# Shaping a nanobody against a Chitinophaga nuclease

The target is a nuclease from Chitinophaga, or possibly one domain of it. The site consists mainly of two acidic loops, bordered by short stretches of helix and strand and by the end of the chain.

Target sequence: MQNHSLLEQLNNQIAGILFYSESEYPLTILEWGVLPAAGVQQKIAALHDVESQVVRSVDAVTFFDQICNPADPNDMPMVANAQRFHELYLFLKENLSDIQVSRVETGTSIPVYITGHQPDGTCIALATTSIES

The binder is a nanobody of 121 residues, starting as: EVQLVESGGGLVQAGGSLRLSCAASGRTSRIIGTGWFRQAPGKERTFVARIFRKRGSTYYADSVKGRFTISRDNAKNTVYLQMNSLKPEDTAIYYCAAMTFRGYFYPEYYWGQGTQVTVSS

Predicted starting complex, target first:
């Protein structure tokens, strides 16, 4: 049921990387227990006490491709961060199913969730924040 | 349409100090981080340091950690690089770079014209 090896590896995958927008935020791990993939947006809406239409899906492949494609190959910290996101995405695809990316469109501070499911139906979420003014 | 003006370069003996300044103008509200890169003759430009605008987080290349300090004055839209314990290998043209947010994906970079730092033995 609980996979300490998976969560320990996931912690290692996200340690020290940052999600960049108009600010920079780390990723944190949330365990949401048994939750159908179709219920993820409703779970997020409830957590933020918002209507379901405020929670917007983003194509996961596009989301990661854009993060993993740094603009300047000589900006080594940004290149390294992008490589870490690439490794994370590969790890998520290998270990979880139904990878979804959701945004809570409530204003300038936008919660972002990357969710996936273990074979037993438990949902793991990575949470971060996008600042967009 | 961010413009950057560097100053503070010059000639200094090994062990000495210099302070570089980078003044930003134009659409500075879109800047998410401002930093310094350097380019020695015949070599590629390399990252030196960056400070992020909103949270003030700082990042340094390993070769300068403990010797260089980046700081900012947001009221003046200016970022400073204090360079201490300078070594001949720090000799380079130092470029200020502003990273702006273009949408929520690709940062766009704006560059100054560079300021020469020469460290003699």
């Amino acid at each position: 049921m609980q996979n300490h090896s998976l969560l320990e590896q996931l912690n290692n995958q996200i340690a020290g990387i940052l999600f960049y927008s108009e600010s920079e935020y780390p990723l944190t791990i949330l365990e949401w227990g048994v939750l159908p993939a179709a219920g993820v947006q409703q779970k997020i809406a409830a957590l933020h006490d918002v209507e379901s239409q405020v929670v917007r899906s983003v194509d996961a492949v596009t989301f990661f491709d854009q993060i993993c494609n740094p603009a300047d190959p000589n900006d080594m910290p940004m290149v390294a961060n992008a490589q870490r996101f690439h490794e994370l995405y590969l790890f998520l695809k290998e270990n979880l199913s139904d990878i979804q990316v959701s945004r809570v469109e409530t204003g300038t501070s936008i919660p972002v969730y990357i969710t996936g499911h273990q074979p037993d139906g438990t949902c793991i979420a990575l949470a971060t924040t996008s600042i967009e003014s | 349409e961010v413009q950057l003006v560097e100053s503070g370069g010059g000639l200094v003996q090994a062990g000495g100090s210099l302070r570089l300044s980078c003044a930003a103008s134009g659409r500075t509200s879109r800047i998410i981080g401002t930093g310094w890169f350097r380019q020695a003759p015949g070599k590629e430009r390399t990252f030196v340091a960056r400070i992020f605008r909103k949270r003030g987080s700082t990042y340094y290349a390993d070769s300068v950690k403990g010797r260089f300090t980046i700081s900012r004055d947001n009221a003046k839209n200016t970022v400073y690089l204090q360079m201490n314990s300078l070594k001949p290998e720090d000799t380079a043209i130092y470029y200020c770079a502003a990273m702006t947010f273009r949408g929520y994906f690709y940062p766009e970079y704006y560059w100054g014209q560079g300021t020469q730092v020469t460290v003699s033995s």

All structures and binding effects described here are computed, and none has been measured. Numbering is sequential along each chain and follows no antibody scheme. Each step alters the best design so far, called the reference, and is compared with it.

## CDR contacts with the acidic loops

Step 1. What does Tyr109Phe in the binder's CDR3 do?

Prediction: The variant is predicted to bind far worse, so the starting design remains the reference. Tyr109 rests against target Ala71, Asp72 and Asp75 and hydrogen-bonds to Asp75. With phenylalanine, the nanobody cannot be placed reliably on the target. Only a hydroxyl has been removed, which suggests that this acidic patch needs a hydrogen-bond donor on the ring.

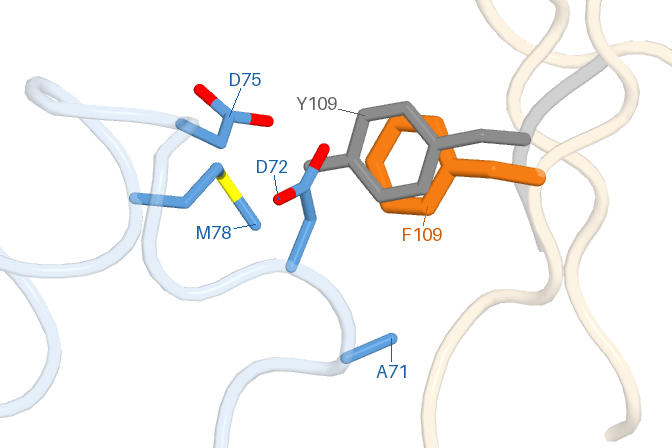
Tyr109Phe is shown with the old side chain in gray, the new one in orange, and target Ala71, Asp72, Asp75 and Met78 in blue. These views use one predicted model apiece and draw its polar contacts as dashes; some don't hold up in repeat predictions, and the text doesn't count them.

Step 2. How does Ile32Leu in CDR1 affect binding?

Prediction: It is predicted to strengthen binding and is carried forward. Isoleucine lies against target Glu22, whereas leucine meets target Tyr20 and Ser23. Branching farther from the backbone may let this hydrophobic side chain reach a more suitable, aromatic neighbour. Changes in CDR3 could also contribute: binder Phe101 gains contact with target Tyr20 and Met78, and binder Tyr104 with target Phe19.

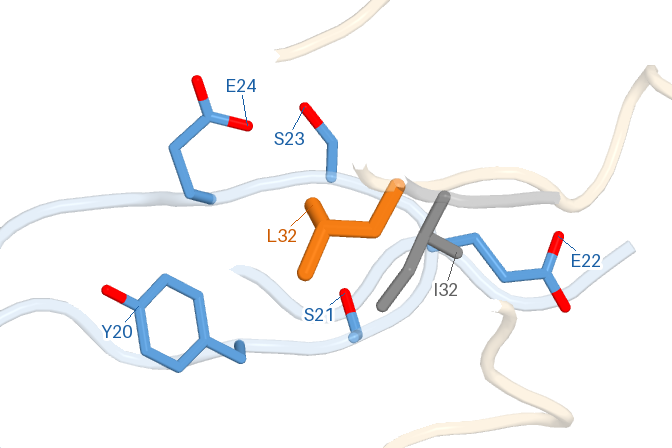
Ile32Leu is shown beside the target loop from Tyr20 to Glu24.

Step 3. What follows from combining Lys54Arg in CDR2 with Pro107Leu in CDR3?

Prediction: The modelled interface improves, and both replacements join Leu32 in the reference. Lysine only grazes target Ser23 and Ile131, while arginine, with its broad guanidinium group, settles against both. Proline sits against target Ala71, whereas leucine brushes it along with target Tyr20, Ser21 and Met78.

The CDR3 contacts gained in step 2 disappear, but binder Phe101 now meets target Glu132, and binder Phe105 meets target Phe63. Closer packing by arginine is a plausible benefit, although neither replacement is tested alone.

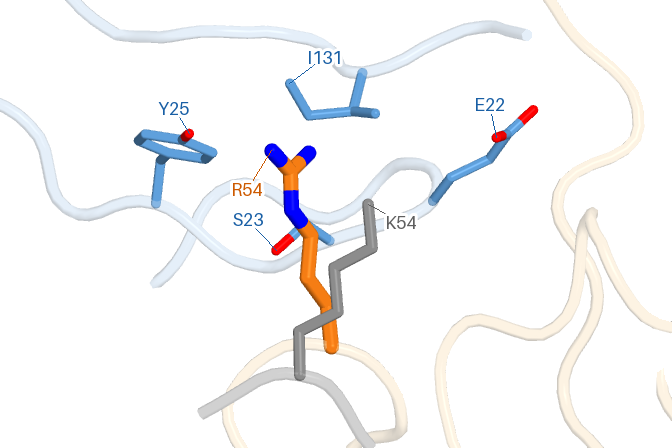
Lys54Arg is shown with target Glu22, Ser23, Tyr25 and Ile131.

## CDR3 aromatics and CDR1

Step 4. What happens when Phe105Gly removes a ring from CDR3?

Prediction: The replacement is predicted to be tolerated, with no clear gain, so the reference stays. Phe105 lies against target Phe19 and Phe63, while glycine only skims target Gln66. Binder Arg50 also gains contact with target Met78. The aromatic packing seems either to add little or to be offset by adjustments elsewhere.

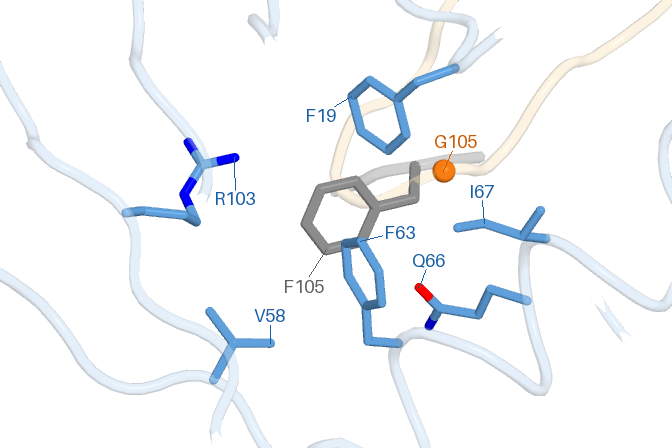
Phe105Gly is shown with target residues including Phe19, Phe63 and Gln66.

Step 5. How does the design fare with Gly33Ser in CDR1?

Prediction: It is predicted to bind about as well as the reference, which keeps glycine. Neither residue makes lasting contact with the target, so the small added side chain probably has little to contribute or disturb.

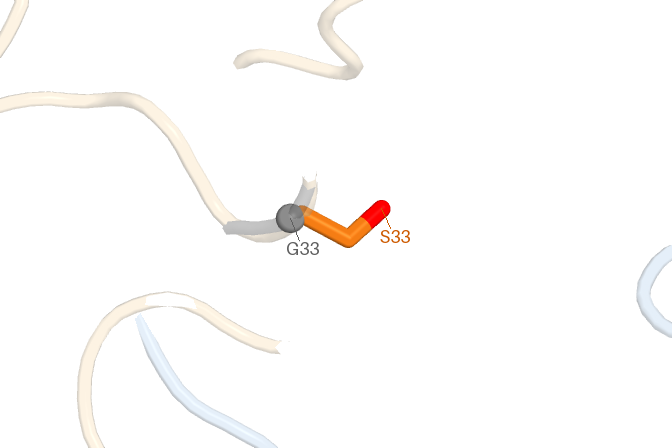
Gly33Ser is shown with no target residue near enough to draw.

Step 6. What is the joint effect of Tyr104Gly and Phe105Gly in CDR3?

Prediction: The modelled interface holds about level, and the pair is not adopted. Tyr104 gives up its packing against target Val58 and Arg103, while the backbone of Gly104 hydrogen-bonds to target Gln66. Position 105 again trades target Phe19 and Phe63 for a light touch on Gln66. Binder Tyr106 gains contact with that glutamine, and binder Arg50 with target Met78, perhaps compensating for the missing rings.

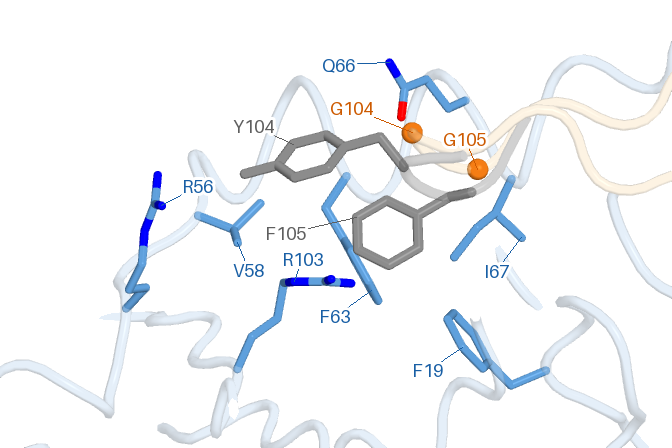
Tyr104Gly and Phe105Gly are shown with target residues including Phe19, Val58, Phe63, Gln66 and Arg103.

Step 7. What if Phe105Gly is paired with Phe101Gly, also in CDR3?

Prediction: This pair is predicted to be tolerated, without displacing the reference. Phe101 rests on target Ser21, Glu22 and Glu132, whereas Gly101 merely brushes the first two. Gly105 exchanges the ring's packing for faint contacts with target Phe19, Tyr20, Gln66 and Ile67. New contacts may make up the difference: binder Leu32 reaches target Glu24, and binder Arg50 and Phe52 reach target Met78.

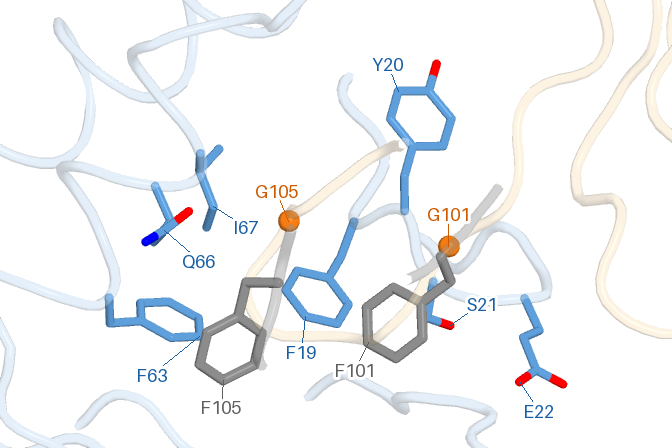
Phe101Gly and Phe105Gly are shown with target Phe19 through Glu22, Phe63, Gln66 and Ile67.

Step 8. What comes of Leu32Ile in CDR1 together with Tyr109Ser in CDR3?

Prediction: The combination is predicted to be severely damaging and is dropped. Position 32 shifts from target Tyr20 and Ser23 to Ser21 and Glu22. Ser109 still touches target Asp72 but loses Ala71 and Asp75, including the hydrogen bond, presumably because its hydroxyl cannot reach as far.

Elsewhere, binder Arg45 loses its salt bridge to target Asp72, and binder Arg30 and Arg55 lose packing against target Glu22 and Glu24, respectively. Binder Arg54 gains contact with target Glu22, and new hydrogen bonds link binder Ser57 to target Glu24 and binder Trp111 to target Asp72, apparently without making up the loss. Steps 1 and 2 suggest that both replacements could contribute.

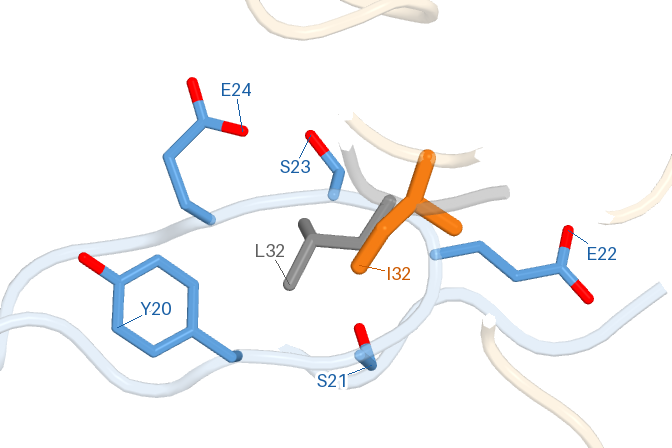
Leu32Ile is shown beside target Tyr20 through Glu24.

Step 9. What does Tyr104Gly in CDR3 do alone?

Prediction: Computed binding is essentially unchanged, and the reference keeps tyrosine. Packing against target Val58 and Arg103 gives way to a glancing contact with target Gln66. As in step 6, this ring appears dispensable.

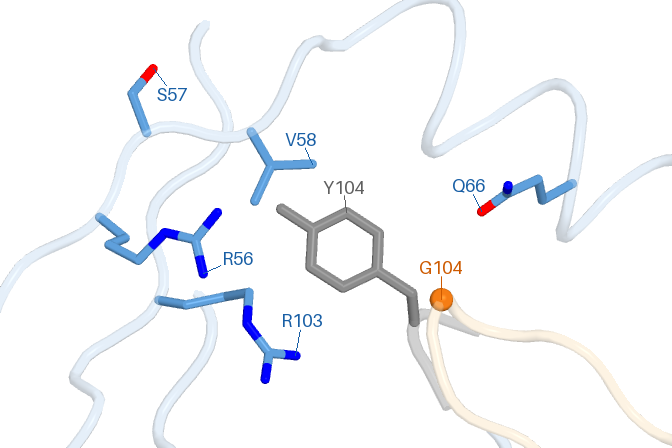
Tyr104Gly is shown with target residues including Val58, Gln66 and Arg103.

## Charged and polar positions around the site

Step 10. How does binding respond to Arg50Tyr and Arg55Tyr in CDR2?

Prediction: The pair is predicted to weaken binding greatly, so both arginines stay. In the reference, Arg50 forms a salt bridge with target Asp75. Arg55 lies along target Glu24 and Tyr25 and hydrogen-bonds to the Glu24 backbone. The variant yields no dependable binding arrangement. Removing positive charges that face acidic loops is a likely cause, but the effects of the two replacements cannot be separated.

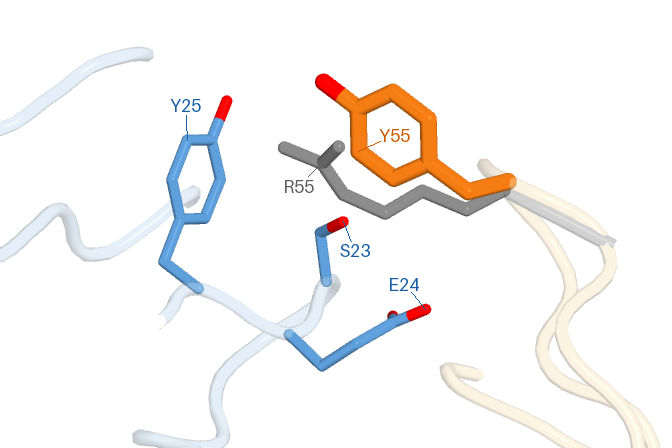
Arg55Tyr is shown with target Ser23, Glu24 and Tyr25, with the variant laid onto the reference's pose.

Step 11. What is the effect of Tyr109Asp in CDR3?

Prediction: This design is predicted to bind worse and is set aside. Tyrosine's packing and its hydrogen bond to target Asp75 are lost, and the new carboxylate sits near target Asp72, where repulsion is likely. Binder Arg30 also loses packing against target Glu22. The contacts do not explain why aspartate costs less than phenylalanine.

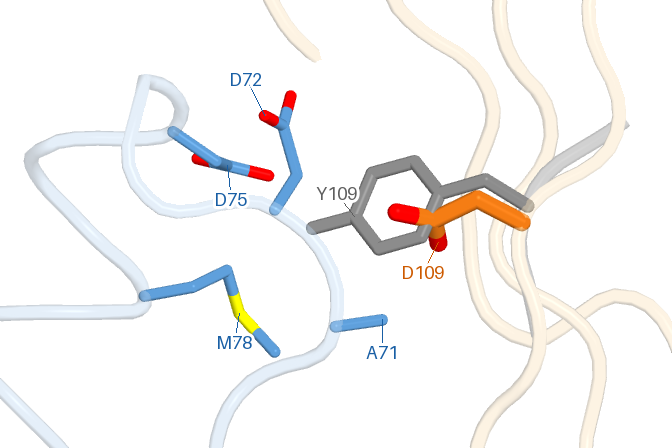
Tyr109Asp is shown with target Ala71, Asp72, Asp75 and Met78.

Step 12. How does Tyr104Asn in CDR3 compare with the reference?

Prediction: It is predicted to bind about equally well and is not retained. The smaller, polar asparagine leaves target Val58 and Arg103 and only just reaches target Gln66. Together with the glycine variants, this suggests that the site asks little of this side chain.

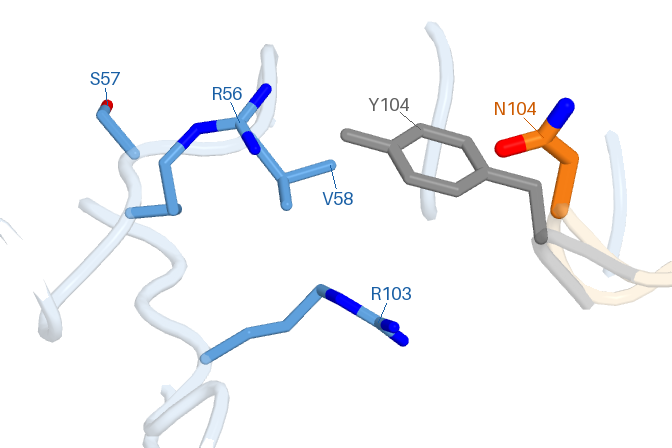
Tyr104Asn is shown with target Arg56, Ser57, Val58 and Arg103.

Step 13. What happens with Arg102Lys in CDR3?

Prediction: The modelled interface neither improves nor deteriorates appreciably, and the reference stands. The positive charge is preserved, and neither side chain holds a consistent contact with the target. Binder Tyr106 picks up contact with target Gln66, to no evident advantage.

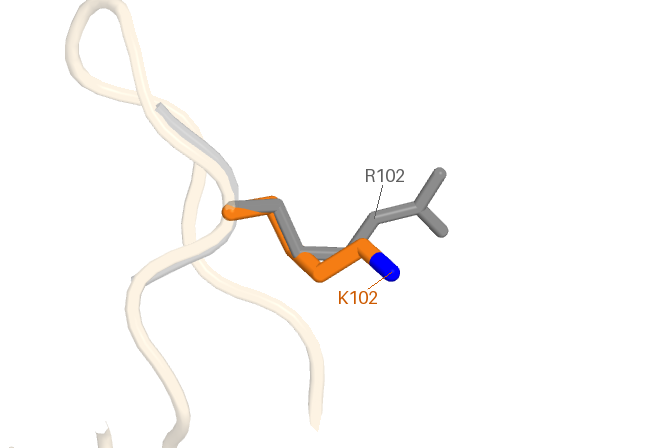
Arg102Lys is shown with no target residue close enough to appear.

Step 14. What results from Arg30Tyr in CDR1 combined with Phe52Glu in CDR2?

Prediction: The modelled interface deteriorates sharply, and neither replacement is kept. Tyr30 preserves arginine's packing against target Glu22 but cannot preserve the salt bridge. Phe52 lies against target Tyr20 and Glu24, whereas Glu52 hydrogen-bonds to Tyr20 and brings a negative charge close to Glu24. Binder Tyr59 also gains contact with target Pro77. Both replacements plausibly worsen the charge match with this loop, and their separate shares are unknown.

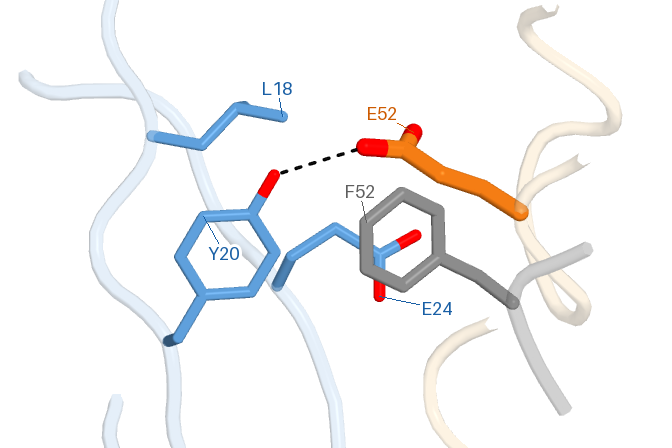
Phe52Glu is shown with target Leu18, Tyr20 and Glu24.

Step 15. What does adding a hydroxyl through Phe101Tyr in CDR3 do?

Prediction: It is predicted to be tolerated, with no clear benefit, so phenylalanine stays. Tyrosine retains the packing against target Ser21, Glu22 and Glu132 and adds a hydrogen bond to Glu132. That bond may do little more than replace bonds both groups would otherwise make with water.

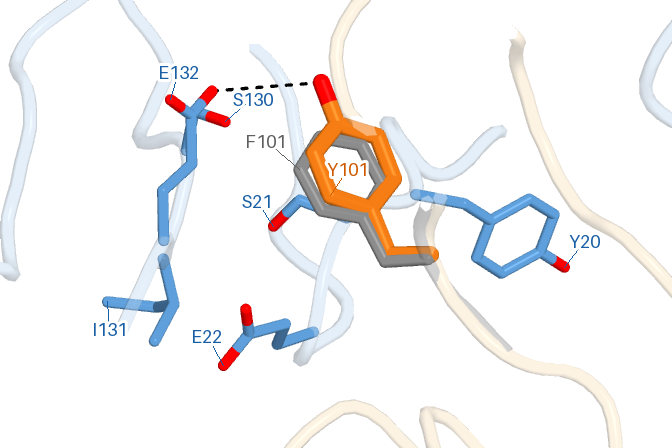
Phe101Tyr is shown with target residues including Ser21, Glu22 and Glu132.

## The whole interface

The best design carries Ile32Leu, Lys54Arg and Pro107Leu. It is predicted to bind far better than the starting nanobody, and its interface is modelled with confidence.

Final sequence: EVQLVESGGGLVQAGGSLRLSCAASGRTSRILGTGWFRQAPGKERTFVARIFRRRGSTYYADSVKGRFTISRDNAKNTVYLQMNSLKPEDTAIYYCAAMTFRGYFYLEYYWGQGTQVTVSS

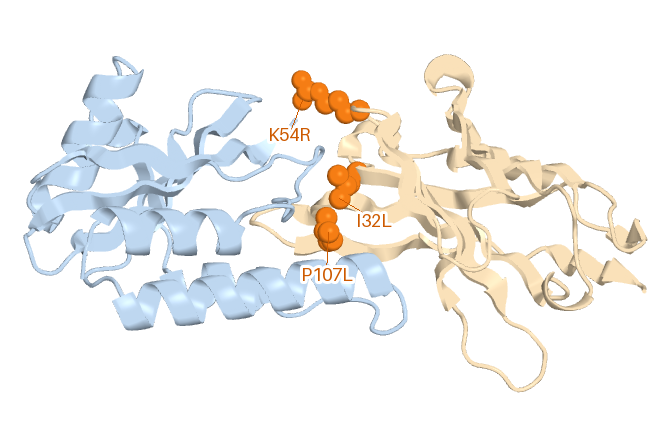
The final complex is shown with the target in pale blue, the binder in pale orange, and the side chains that differ from the start as orange spheres.

The predictions favor a binder that meets both acidic loops with positive charges and well-placed hydrogen-bond donors. At target Asp72 and Asp75, the clearest preference is for binder Tyr109, probably because it combines a ring with a far-reaching hydroxyl. Binder Arg45 and Arg50 supply salt bridges there, while framework Phe37 and Phe47 rest on target Asp75 and Pro77. Of these four, only Arg50 is varied, and only in a pair.

Along target Tyr20 to Tyr25, the predictions favor leucine over isoleucine at binder position 32. Paired replacements also support arginine at binder positions 30, 54 and 55, phenylalanine at 52 and leucine at 107. The binder's rings at 101, 104 and 105 touch the target but appear replaceable, and positions 33 and 102 accept the modest changes tried.

The predictions argue against replacing binder Tyr109, removing the arginines that face the acidic loops, or placing a carboxylate beside target Glu24 or Asp72.